# Shaping a minibinder against a PilZ domain protein

The starting design is a helical minibinder of 89 residues, set against a PilZ domain-containing protein from Chloroflexota. All structures and binding effects described here are computed, and none has been measured.

Target: MTERRVESRKKLMAFTTVRDKSQGALLGYLGNLTFHGLLVIGEKPLDVNARYTLQLDFPDALPDAHTRQMIIEARVARCIPDPENPREYNIGFEFLHVTQAQTNLIQSLLERYHFRYQD

Starting design: MSEEEIEKLSDEELAELYRKHAEEIKELVKELKEAAPDDPEVQELIEYGKPGLNFIRNQLEKGEFHGAQDIRAIRKALKALRKKLEELQ

A model of the two together, with the target as the first chain:
């Protein structure tokens, strides 16, 4: 028995939108998630240190949480153009405050999903 | 169709493009299942395609199209599915 099989059996997290909740504007698609932040693959640059209320909308309801969304406060920690995809920016967000409910949700997601842009 | 042309589509034309891409995902998932149902990478790619179908359905139901940005995301999934199918053939 090896821990490698657990990673190969996780689903790819895909097609989760990330919106600016205050304006309803699409910022991009979720590329990675950790307990400390998330990566958005977007098509418009954002200013570093700008703060957002992010709304993540999952394409499927999550089995353990019975929810299709997560709302979380974050700041832009970095915004880097993708050298191989000229329309895209890799936008790193750092969470400002994470509740226990949000921590539990993130834990559940990380146990069941892997992400295209991990690391 | 070029991405510049996609940005000029009406909502009705864009919805038809979304439906066309949904059918492409469905067909690729079916072909991958038939070709190598026990391959772990195929199983993972099926779980990439299914959220794509749900995403497209949700956008069509809400009428909330992000135009070319959605199509680029959908085409990334199509490319991954096609690449694997070609490797199996």

The binder rests mainly on helices 3 and 4, against a surface of loops and strands. Its Y48, F55 and A77 gather around target F15, the loop between these helices reaches target R19, and helix 4 forms salt bridges with target E43 and E88. Each trial modifies the best design so far and is compared with it.

## Trial 1

Binder P51, in helix 3, leans on target P59. What does P51S do?

Result: The serine comes out ahead in the prediction and is kept. It hydrogen-bonds to target D60, which proline cannot do. That bond may help, as may removing a proline from a helix.

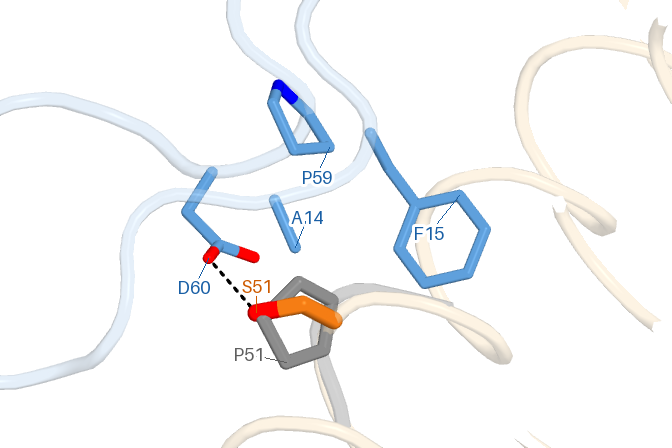
P51S near target A14, F15, P59 and D60, with the old side chain gray, the new one orange and target residues blue. Here and below, any dashes link polar atoms that lie close in one sampled model; the text goes by what most predictions agree on, which may be fewer bonds.

## Trial 2

Binder A77, in helix 4, sits against target F15. How does the larger side chain of A77I fare?

Result: The prediction is about level, so alanine stays. Isoleucine also touches F15, and binder K76 gains a hydrogen bond to target Y117, but those from binder Y48 and S51 disappear. Gains and losses may cancel.

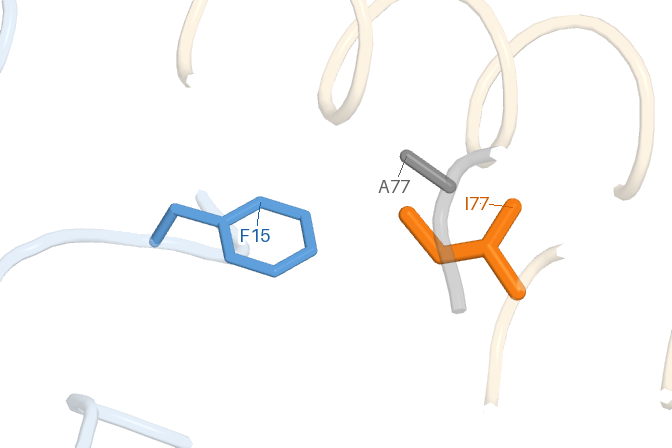
A77I beside target F15.

## Trial 3

Binder loop residue E64 now only grazes target R19. What happens when E64Q removes its charge?

Result: This design comes out ahead in the prediction, and the change carries forward. Glutamine makes no steady contact in this model, so the contacts do not explain the gain.

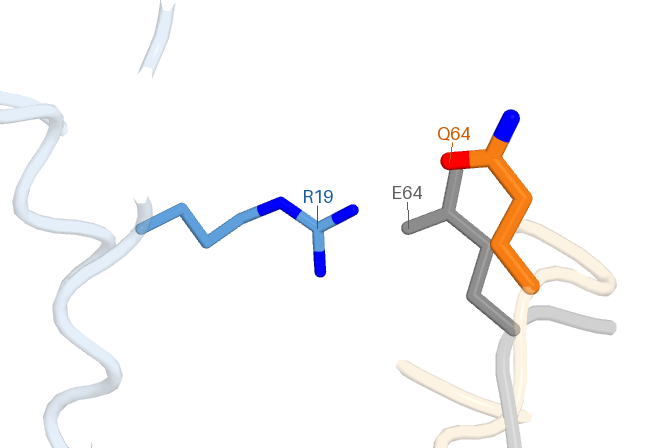
E64Q near target R19.

## Trial 4

Binder N54 touches target P59 and hydrogen-bonds to D60, while binder A73 meets target F15. What comes of N54T+A73Q?

Result: Together they move ahead in the prediction, and both are kept. T54 rests on P59 and D60, and Q73 spans target F15 and Y29, although positions 51 and 54 lose their hydrogen bonds to D60. Fuller coverage of the aromatic rings may help, but neither change can be credited alone.

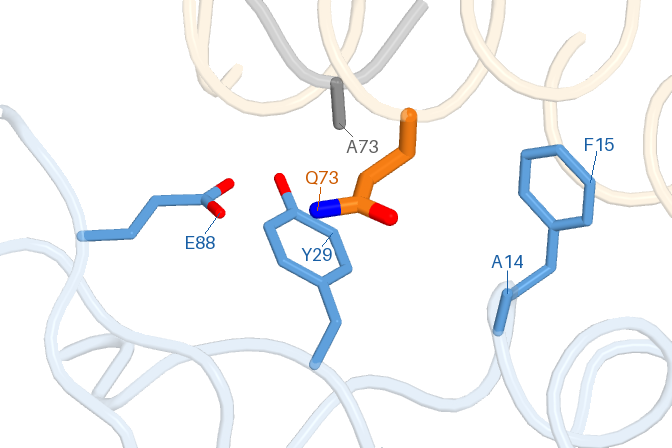
A73Q among target A14, F15, Y29 and E88.

## Trial 5

Binder K76, in helix 4, forms a salt bridge with target E88. Does K76R, which keeps the charge, make a difference?

Result: The prediction puts arginine ahead, and it joins the design. The bridge has the same partner, so arginine's broad guanidinium group may simply meet the carboxylate more comfortably.

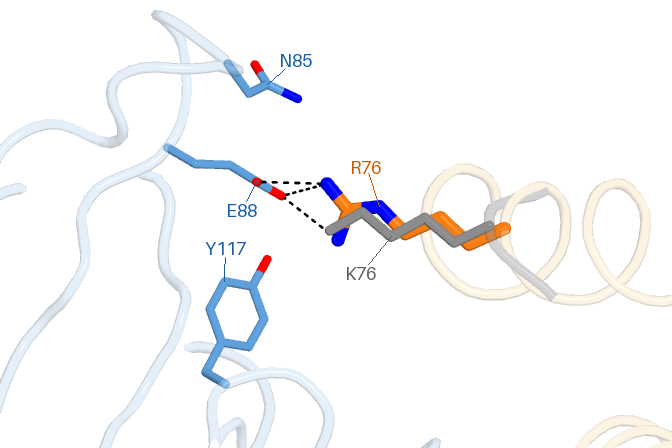
K76R near target N85, E88 and Y117.

## Trial 6

Binder P40, in helix 3, only brushes target R9. What follows from P40A?

Result: Neither version pulls ahead in the prediction, and proline remains. Alanine has no lasting contact with the target, suggesting that this position contributes little.

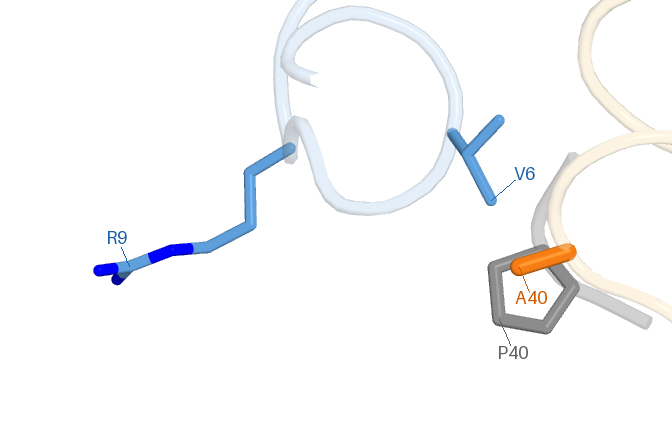
P40A near target V6 and R9.

## Trial 7

Binder Q73 lies across target F15 and Y29, close to the acidic E88. How does Q73R fare?

Result: It comes out behind in the prediction, so glutamine stays. Arginine keeps the aromatic contacts and adds a salt bridge to E88. However, binder Y48 loses target L12 and A14, and binder E44 loses its hydrogen bond to H114. The new bridge may come at the cost of unsettling helix 3.

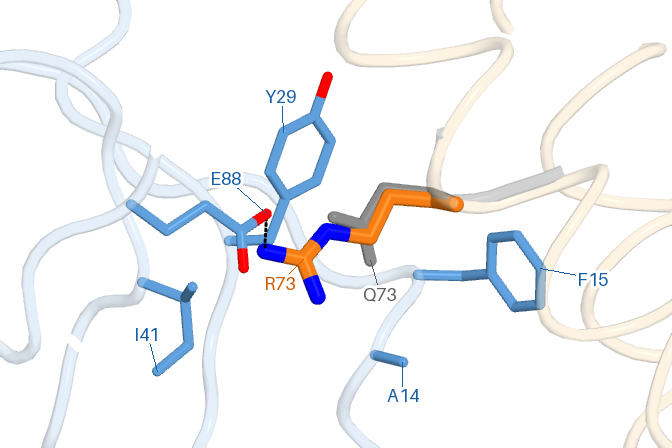
Q73R among target A14, F15, Y29, I41 and E88.

## Trial 8

Binder A77 offers target F15 just a methyl group. What if A77Y offers a ring?

Result: Tyrosine falls far behind in the prediction and is dropped. It still touches F15 but finds no new partner. Since isoleucine is tolerated, the site probably has some room, though too little for a rigid aromatic ring.

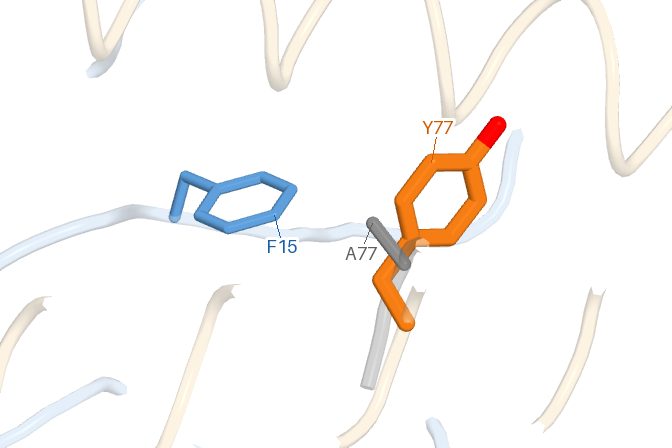
A77Y beside target F15.

## Trial 9

Binder F55, in helix 3, rests against target F15. What does the added hydroxyl of F55Y do?

Result: The two designs finish roughly even in the prediction, and phenylalanine is retained. Tyrosine keeps F15 and also reaches target T17, but makes no new hydrogen bond to the target. Either ring seems to serve.

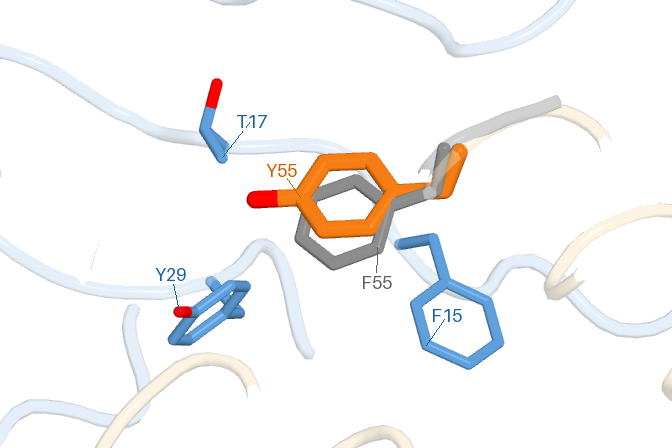
F55Y near target F15, T17 and Y29.

## Trial 10

In helix 4, binder I74 skims target F15 and A77 sits against it. Where does I74F+A77W land?

Result: The pair lands far behind in the prediction and is discarded. Both rings touch F15, while binder Y48 loses its hydrogen bond to target R116. Crowding at 77 would fit the tyrosine result, but the share due to each change is unknown.

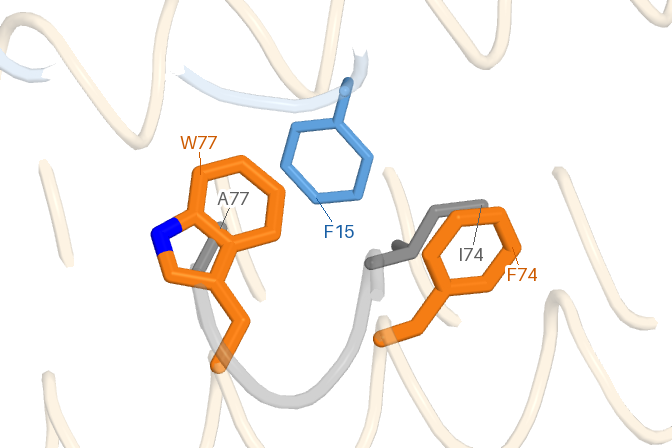
I74F+A77W around target F15.

## Trial 11

Binder G52, in helix 3, makes only glancing contact with target F15. What is the effect of G52S?

Result: Serine comes out behind in the prediction, leaving glycine in place. It presses on F15, and binder H66 loses its hydrogen bond to target R19. Glycine may provide clearance that even a small polar side chain takes away.

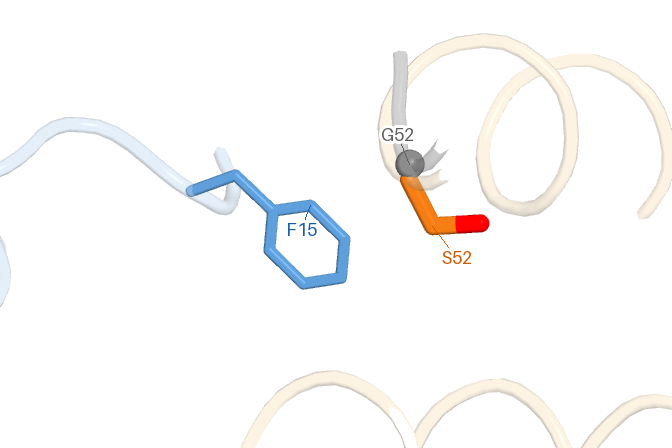
G52S beside target F15.

## Trial 12

Binder Y48 nestles against target L12, A14 and F15 and hydrogen-bonds to R116, while binder I74 skims F15. How does Y48W+I74V compare?

Result: The combination trails in the prediction, and neither change is kept. W48 touches L12, F15 and R116 but gives up A14 and the hydrogen bond, and V74 remains marginal. Losing tyrosine's fit is a plausible cause, although the valine may also contribute.

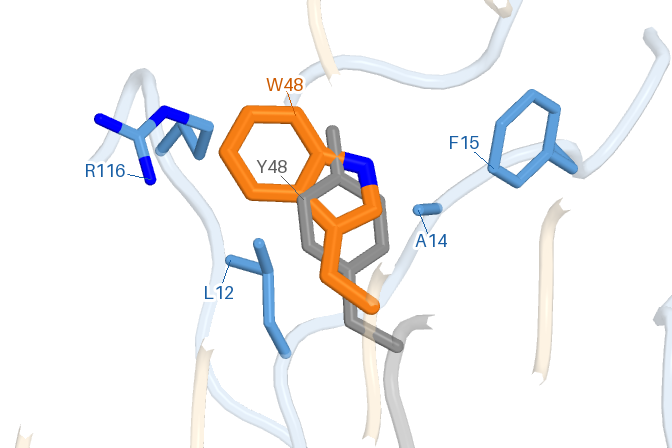
Y48W among target L12, A14, F15 and R116.

## Trial 13

Binder E61, in helix 3, has no regular partner on the target. Does reversing its charge with E61K matter?

Result: The prediction is essentially unchanged, so glutamate stays. Lysine finds no partner either, and the position is probably too distant for its charge to count.

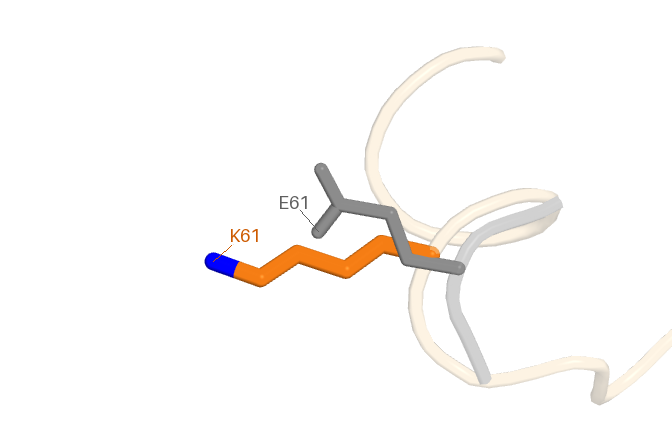
E61K, with no target residue close enough to be drawn.

## Trial 14

Binder E47, in helix 3, lies along target K11 and forms a salt bridge with it. What does E47M bring?

Result: The design slips behind in the prediction, and E47 remains. Methionine hardly reaches K11 and cannot pair with its charge, so the lost bridge is the likely cost.

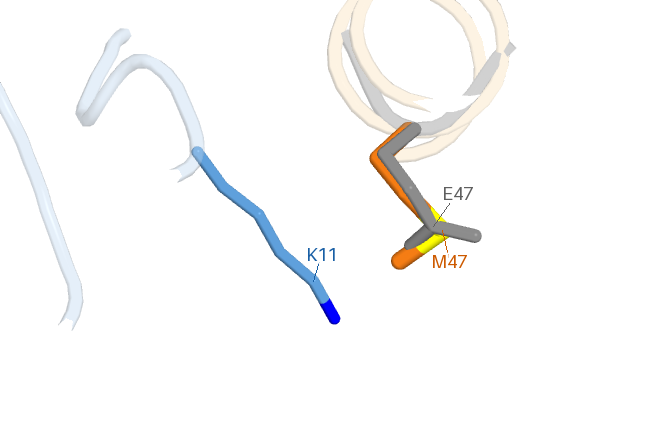
E47M beside target K11.

## Trial 15

Binder Y48 combines contacts to target L12, A14 and F15 with a hydrogen bond to R116. What happens when Y48F removes the hydroxyl?

Result: Phenylalanine comes out behind in the prediction and is set aside. It keeps L12 and F15 but loses A14 and R116. The binder shifts, and its E44 loses the hydrogen bond to target H114. The hydroxyl appears to help hold helix 3 in position, consistent with trial 12.

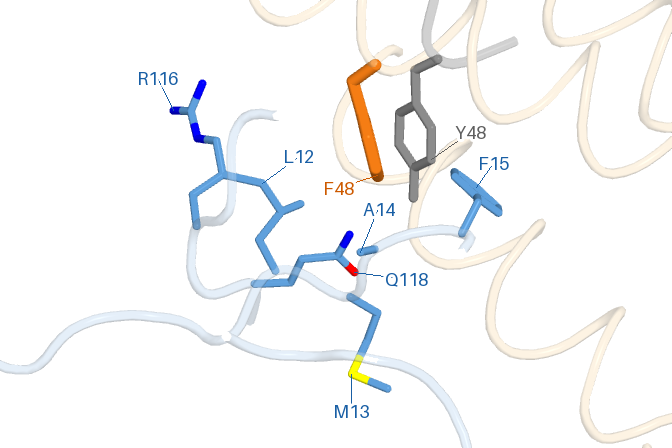
Y48F among target L12, M13, A14, F15, R116 and Q118.

## Trial 16

Binder E44, in helix 3, touches target H114 and hydrogen-bonds to it. How does the nonpolar ring of E44F fare?

Result: The prediction places it behind, so glutamate is retained. The ring lies against target S8, K11 and L12 instead of H114. These contacts apparently do not make up for the polar one lost.

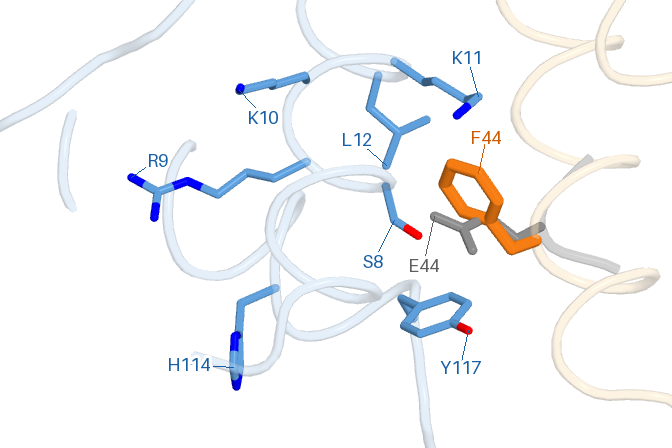
E44F near target S8, K11, L12 and H114.

## The final design

The best design overall comes from trial 5 and carries P51S+N54T+E64Q+A73Q+K76R. It comes out far ahead of the start in the prediction, with a confidently modelled interface.

Final design: MSEEEIEKLSDEELAELYRKHAEEIKELVKELKEAAPDDPEVQELIEYGKSGLTFIRNQLEKGQFHGAQDIRQIRRALKALRKKLEELQ

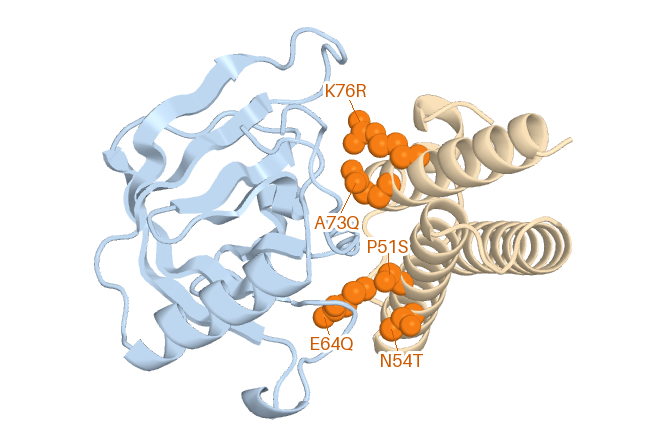
The whole final complex, with the target pale blue, the binder pale orange and side chains that differ from the start as orange spheres.

## What does this target want from a binder?

The predictions favor a close but uncrowded fit around target F15, supplied by binder Y48, F55, Q73 and A77. Tyrosine is preferred at 48, where it offers both a ring and a hydrogen bond to target R116. Position 55 accepts phenylalanine or tyrosine, 77 accepts alanine or isoleucine, and 52 does better as glycine than as serine.

Around this center, the predictions favor matched polar partners: binder E44 for target H114, E47 for K11, and R76 for E88. In the final model, binder Q64 and H66 hydrogen-bond to target R19. Binder Q69, D70 and R72 also engage the patch of target Y29, E43 and E88, though no trial tests H66 or these residues. Serine is favored over proline at 51, even though its bond to D60 does not persist. T54 and Q73 improve on the original residues as a pair.

The predictions argue against aromatic bulk at 77, arginine at 73, and nonpolar replacements at 44 and 47. An added contact is no guarantee of better predicted binding, especially when it displaces others.